# Redesigning a minibinder for ribosomal protein eL20

The target is large ribosomal subunit protein eL20 from unclassified Candidatus Bathyarchaeota.

Target sequence: MESSGSPSPRGGELSEVKLYRIKGEIRKPQLLEPMRFEKEIPATRLRDALEKIYCDLGSRHRAKRFQIKILEVEEIERGENL

Starting binder: PPYSKEELEDIAYLFGRMAGIEPDSPAMRRFERLAKSLAGAPPAEIRAALKAFLKKFPGASEIPERLWNQFFQ

Predicted starting complex, target first:
């Protein structure tokens, strides 16, 4: 009879939603100057924030991946009062 | 504060994507593994190793030095 086990460590990931500020440029041959963007993206991981940015800019601006240049990435502290 | 292995994995994903590594490629997985193996190393050592790996990818020269400094001093 083997019923009592050690505590199960199947709790999974302890992930917090963070806010990422990502700044960059969209560079297209039709534009005289690069189109700047700044987005604040909630995500649990930086990679997820990046994919949301690529998806959003591809949808809104028909920007191809190679046309999107990331220039700054910042994790923002929650709690800034407005 | 030292990055965790998970944080280094995500930082590697950022730099790899900017360098032109495909997100679901064996090269990206190798790059992420390299970064995780450097947990606890001095920031300058991490930066040098990551830059060396990315050198063969065409987008690496477009990565702003400011971004390297932001993550690795």
């Amino acid at each position: 009879m083997e019923s009592s086990g050690s505590p199960s460590p199947r709790g999974g990931e302890l992930s917090e939603v963070k806010l990422y500020r990502i700044k960059g440029e969209i560079r297209k041959p039709q534009l005289l100057e690069p189109m700047r963007f700044e987005k604040e993206i909630p995500a649990t991981r930086l990679r997820d924030a990046l994919e949301k940015i690529y998806c959003d800019l591809g949808s809104r601006h028909r920007a191809k991946r190679f046309q999107i240049k990331i220039l700054e990435v910042e994790e923002i502290e929650r709690g800034e009062n407005l | 504060p030292p990055y965790s292995k998970e944080e280094l994995e995500d930082i590697a994903y950022l730099f790899g994507r900017m360098a032109g590594i495909e997100p679901d490629s064996p090269a990206m997985r190798r790059f992420e593994r390299l970064a995780k193996s450097l947990a606890g190393a001095p920031p300058a050592e991490i930066r040098a190793a990551l830059k060396a790996f990315l050198k063969k990818f065409p987008g690496a020269s477009e990565i702003p030095e400011r971004l390297w400094n932001q993550f690795f001093q």

All structures and binding outcomes here are computed predictions, not laboratory measurements.

## Variant 1: E6R

Is E6R a gain, a loss or neutral for binding, compared with the starting binder, our first reference?

Prediction: Neutral. Binder E6, in helix 1, forms a salt bridge with target R45. Arginine still rests against R45 but brings like charges together, and binder D10 loses its bridge to target R47. The acid at position 6 seems dispensable. The reference changes only when a variant improves on it, so E6 stays.

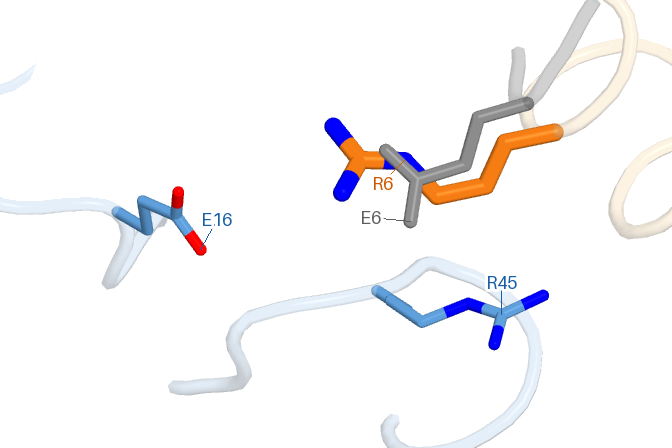
E6R beside target E16 and R45, with the old side chain gray, the new one orange and target residues blue. In every panel, a dashed line is a polar contact in that particular model; the text follows the consensus of the predictions, so the two can differ.

## Variant 2: P64S

Is the binder improved by P64S?

Prediction: It appears so. Binder P64, in a loop, lies against target L71, whereas serine only grazes I70 and L71. Binder R17 gains contact with target L50. These contacts do not clearly explain the gain, though removing proline may let the loop settle differently. P64S is carried forward.

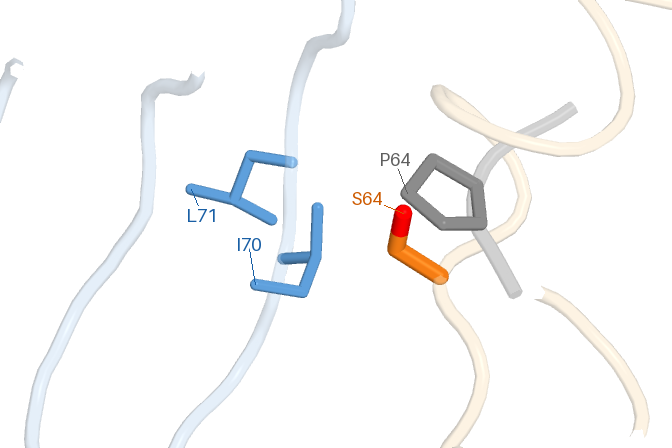
P64S beside target I70 and L71.

## Variant 3: E9Q and L67V

Do E9Q and L67V together raise, lower or preserve binding?

Prediction: They lower it sharply. Binder position 9 loses its salt bridge to target R45. In helix 4, binder L67 sits against target I70 and E72, while the shorter valine only brushes L71. The pose shifts, and binder D10 loses its bridge to target R47. Either replacement could be responsible, and neither is kept.

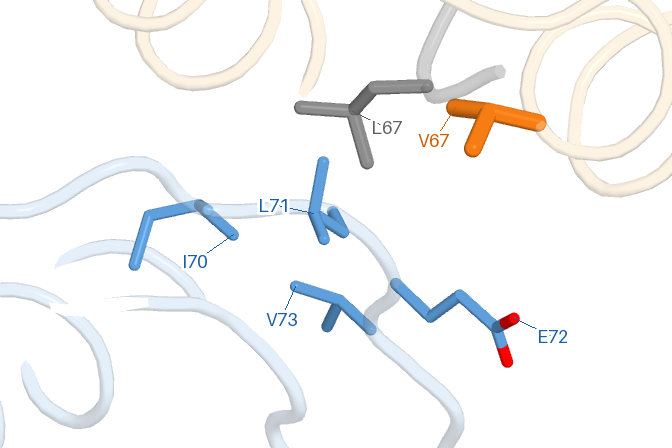
L67V beside target I70, L71, E72 and V73.

## Variant 4: F71Q

Does binding rise after F71Q?

Prediction: No, it stays flat. Binder F71, in helix 4, leans on target V73, and glutamine instead hydrogen bonds to that residue's backbone. This bond, with new packing of binder R66 and Q70 against target E72, may offset the lost ring. F71 stays.

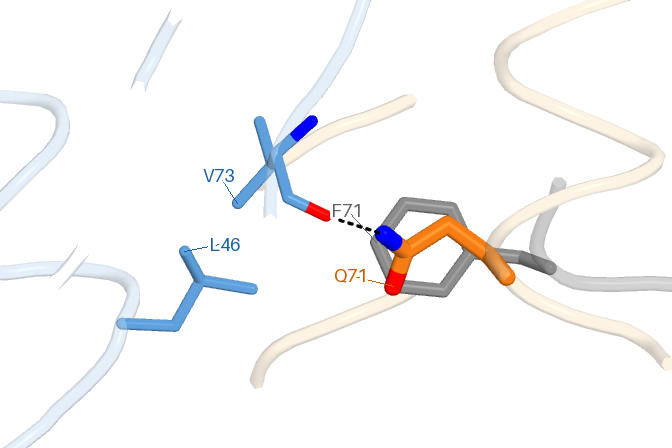
F71Q beside target L46 and V73.

## Variant 5: L14Y

Is the L14Y variant a better binder than the reference?

Prediction: No, it is a far poorer one. Binder L14, in helix 1, nestles among the hydrophobic target residues L46, L50 and V73. With tyrosine, the binder cannot be placed reliably. The larger ring and its hydroxyl probably fit this patch badly, and leucine stays.

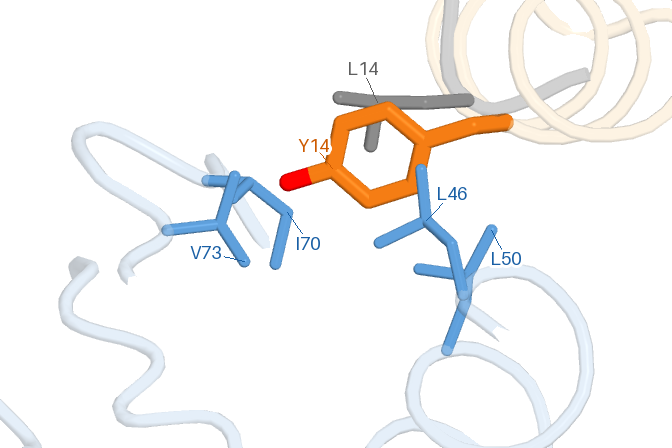
L14Y beside target L46, L50, I70 and V73.

## Variant 6: Y13E and F71E

Could Y13E with F71E cost the binder some of its grip?

Prediction: Yes, the grip loosens greatly. Binder Y13 lies across target R47, L50 and E51 and hydrogen bonds to E51, while binder F71 covers target V73. The variant has no dependable pose. Swapping rings for acids plausibly sacrifices packing and adds repulsion near target E51, but the two effects cannot be separated. Both replacements are dropped.

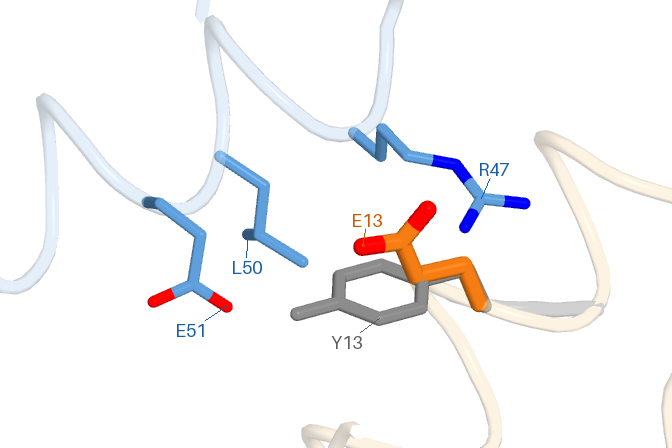
Y13E, overlaid on the reference pose, beside target R47, L50 and E51.

## Variant 7: D10P and Q70E

Should D10P with Q70E be labelled a gain, a loss or neutral?

Prediction: A large loss. Binder D10 forms salt bridges with target R45 and R47, and binder Q70 hydrogen bonds to the backbone of target V73. The variant's placement is uncertain. Proline removes a charge and may distort helix 1, although Q70E could also contribute. The reference stands.

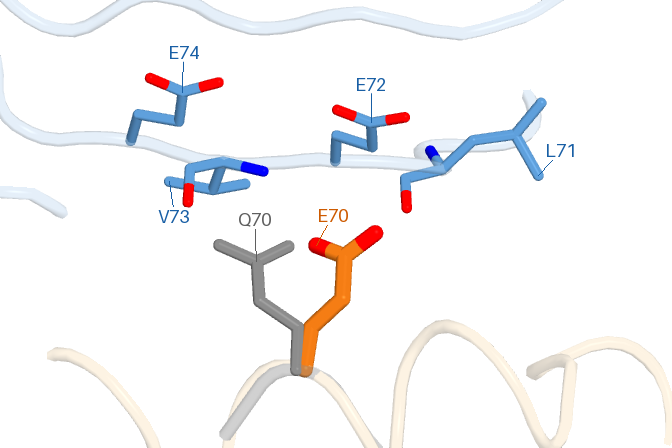
Q70E, overlaid on the reference pose, beside target L71, E72, V73 and E74.

## Variant 8: R17I

Does R17I improve the binder?

Prediction: It appears not; binding hardly changes. Binder R17, in helix 1, touches target L50 and Y54 and pairs with E51, but sits near the target's positive R65. Isoleucine keeps only the Y54 contact. Losing an attraction and a repulsion together may roughly balance out. R17I is set aside.

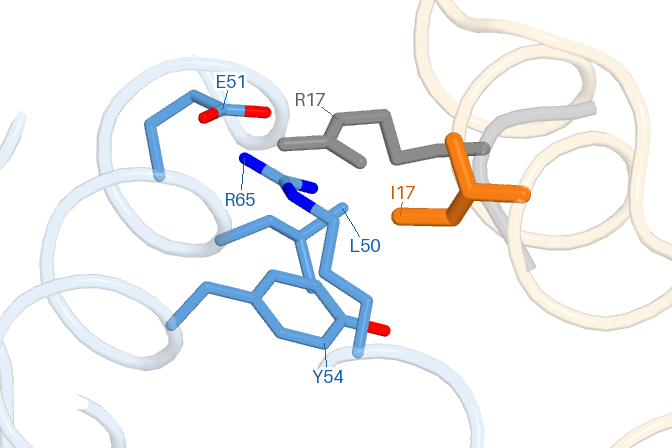
R17I beside target L50, E51, Y54 and R65.

## Variant 9: D10S

Does D10S raise, lower or preserve binding?

Prediction: It lowers it greatly. Serine only skims target R45, L46 and R47, so aspartate's salt bridges to both arginines vanish. Binder E9 also loses its bridge to target R45. This lone replacement suggests that the acid at position 10 anchors helix 1. D10 stays.

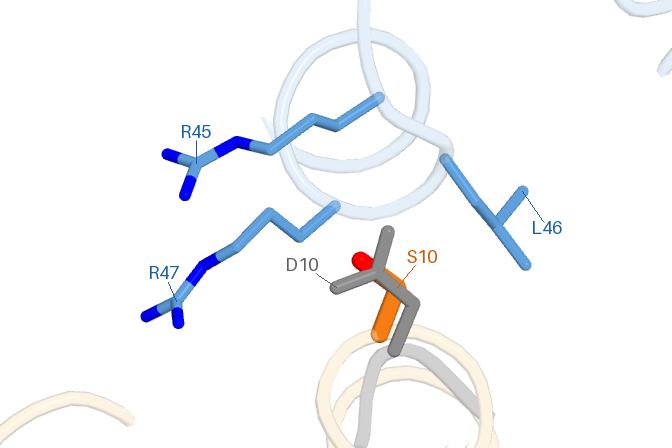
D10S beside target R45, L46 and R47.

## Variant 10: M18N

Does binding rise after M18N?

Prediction: Yes, it rises. Binder M18 rests on target I70, and its backbone hydrogen bonds to target R65. Asparagine keeps the packing and adds a hydrogen bond to the I70 backbone, while its own backbone now bonds to target K69. Binder L14 also gains contact with target I70. An amide probably suits the exposed backbone of this target strand. M18N joins P64S in the reference.

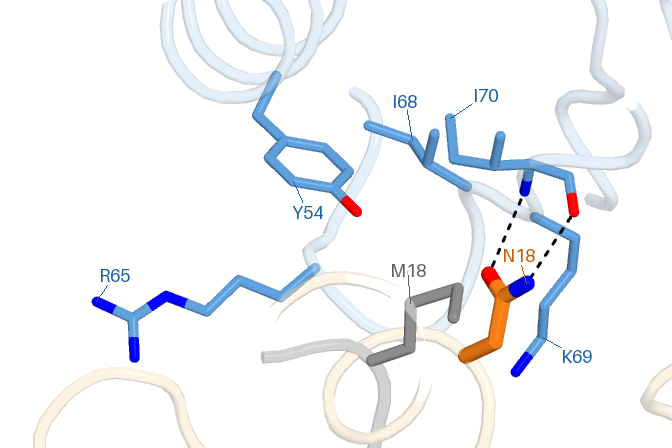
M18N beside target Y54, R65, I68, K69 and I70.

## Variant 11: N18Q

Does the N18Q variant bind better than the reference?

Prediction: No, they are on par. The longer glutamine loses the hydrogen bond to target K69, keeps the one to the I70 backbone, and adds bonds to target Y54 and the I68 backbone. Either amide seems able to satisfy the strand, and extra contacts need not help. N18 stays.

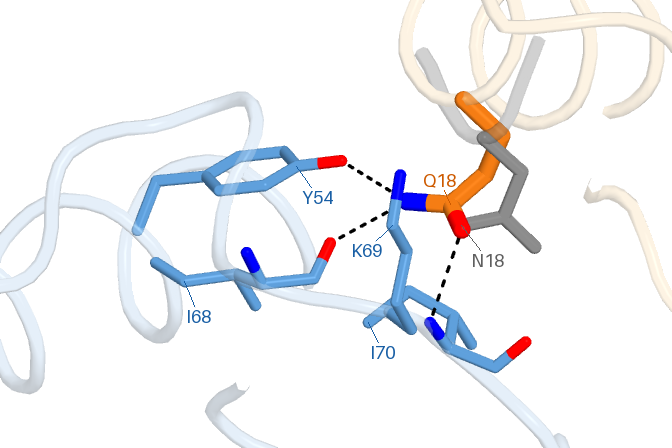
N18Q beside target Y54, I68, K69 and I70.

## Variant 12: E7Q and R17E

Could E7Q with R17E weaken the binder's grip?

Prediction: No, the grip tightens. Binder position 7 makes no lasting target contact before or after. Binder E17 still touches target Y54 and now pairs with R65 instead of E51, whose like charge remains close. Binder Y13 gains a hydrogen bond to target R65. Position 17 may prefer a polar side chain without positive charge, but neither replacement is tested alone. Both are carried forward.

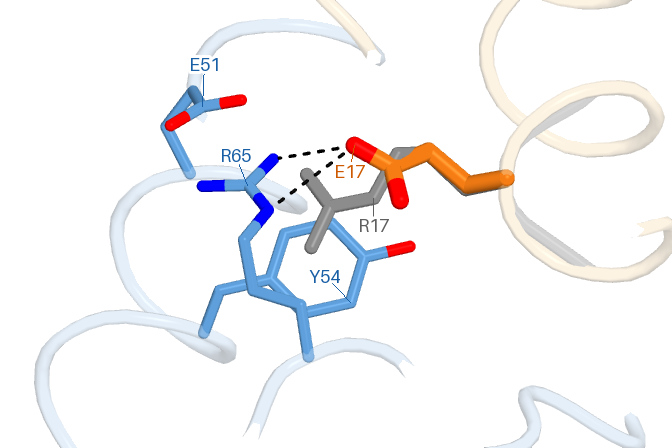
R17E beside target E51, Y54 and R65.

## Variant 13: E17Q

Does E17Q count as a gain, a loss or neutral?

Prediction: Neutral. Glutamine stays against target Y54 while giving up both the salt bridge to target R65 and the repulsion from E51. The bridge therefore looks unnecessary, perhaps because the opposing charges nearly cancel here. E17 stays.

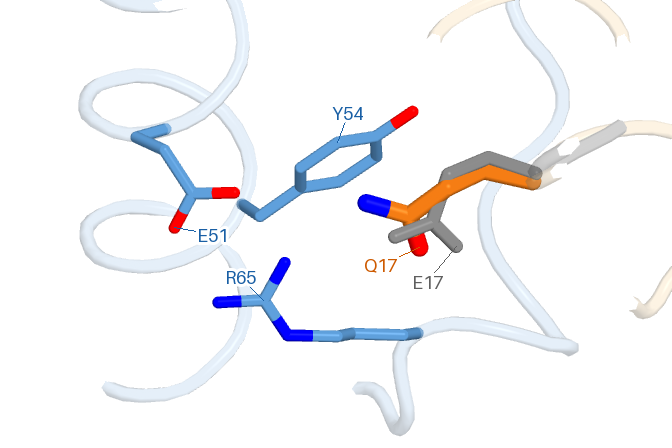
E17Q beside target E51, Y54 and R65.

## Variant 14: D10Q and E32W

Is the binder improved by D10Q with E32W?

Prediction: It appears not; binding worsens severely. Binder Q10 hydrogen bonds to the backbone of target L46 and R47 but lacks aspartate's bridge to R45. In helix 2, binder E32 pairs with target R47, which tryptophan scarcely reaches. Removing both acids from this positive patch is a likely cause, though each one's share is unknown. Neither replacement is kept.

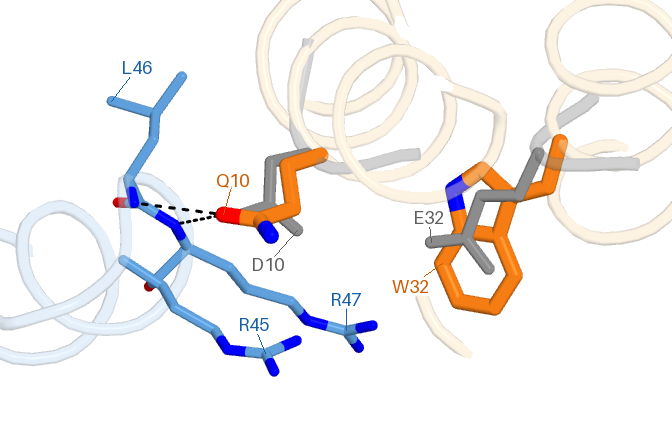
D10Q and E32W beside target R45, L46 and R47.

## Variant 15: R66N

Will R66N raise, lower or preserve binding?

Prediction: It preserves it. Binder R66, in helix 4, lies against target E72 and forms a salt bridge with it. Asparagine makes only glancing contact with target L71 and E72, so that bridge apparently adds little. R66 stays.

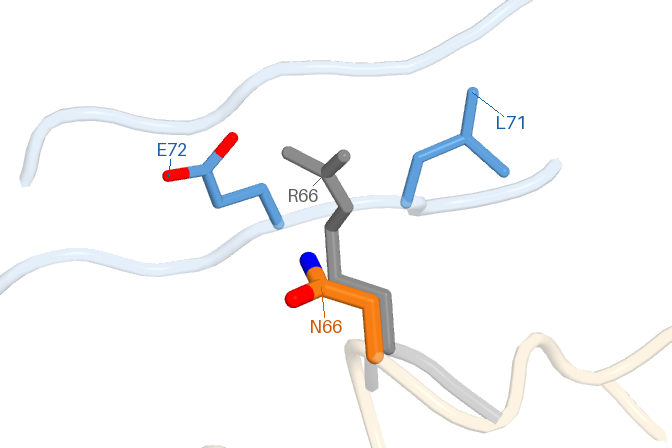
R66N beside target L71 and E72.

## Variant 16: D10K

Does binding increase with D10K?

Prediction: No, it falls steeply. Binder D10 pairs with target R45, touches L46 and R47, and hydrogen bonds to the R47 backbone. With lysine, no trustworthy pose emerges, probably because a positive charge now faces the target's arginines. D10 is retained.

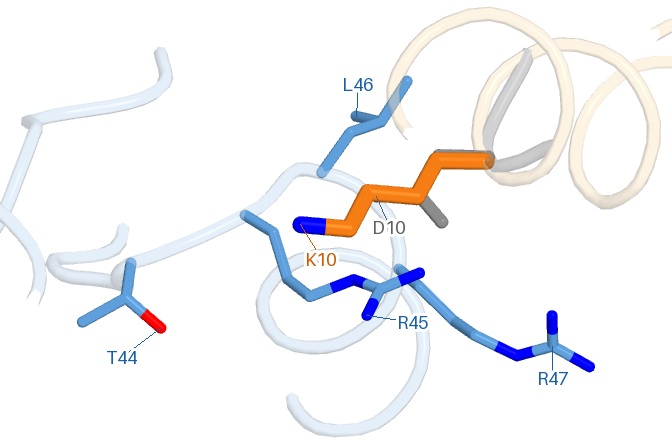
D10K, overlaid on the reference pose, beside target T44, R45, L46 and R47.

## Variant 17: E9D

Is the E9D variant a better binder than the reference?

Prediction: No, they are about equal. Binder E9 pairs with target R45, and the shorter aspartate pairs with both R45 and R47. Either acid seems adequate, and the added bridge brings no clear benefit. E9 stays.

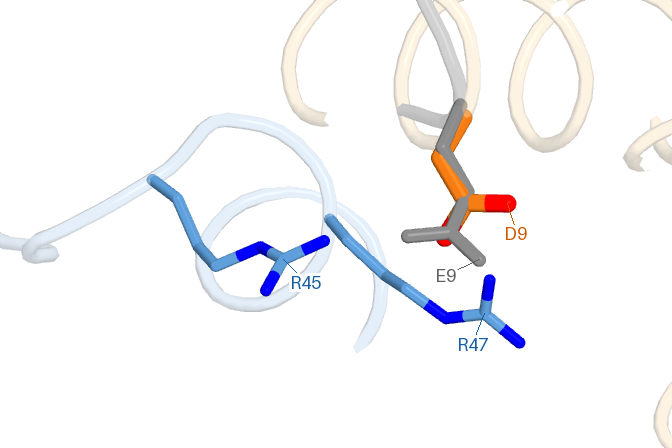
E9D beside target R45 and R47.

## The design with E7Q, R17E, M18N and P64S

The best design overall is variant 12, which carries these four replacements. It has a confidently modelled interface and is predicted to bind far better than the starting binder.

Final binder: PPYSKEQLEDIAYLFGENAGIEPDSPAMRRFERLAKSLAGAPPAEIRAALKAFLKKFPGASEISERLWNQFFQ

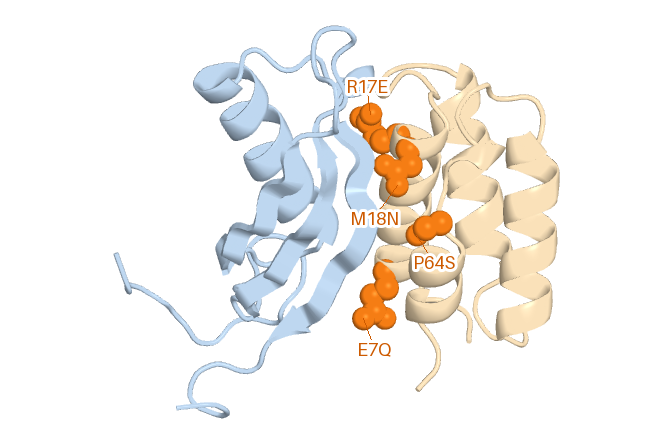
The whole final complex, with the target pale blue, the binder pale orange and the side chains that differ from the start as orange spheres.

## What this target wants from a binder

The predictions favor an interface carried by binder helix 1. Position 10 calls for aspartate facing target R45 and R47, supported by nearby acids, of which binder E6 is dispensable. Position 14 favors leucine against the hydrophobic patch around target L50 and I70. Position 18 favors an amide that can hydrogen bond to the target strand at I70. At position 17, glutamate and glutamine serve equally beside target Y54. Outside this helix, the binder's loop does better with serine than proline at 64, while 66 tolerates asparagine and 71 tolerates glutamine.

The predictions argue against serine or lysine at binder position 10 and tyrosine at 14. It also seems prudent to keep the binder's acids at 9 and 32, the ring of Y13, the reach of L67 and the amide of Q70, although the losses involving these positions all come from paired replacements.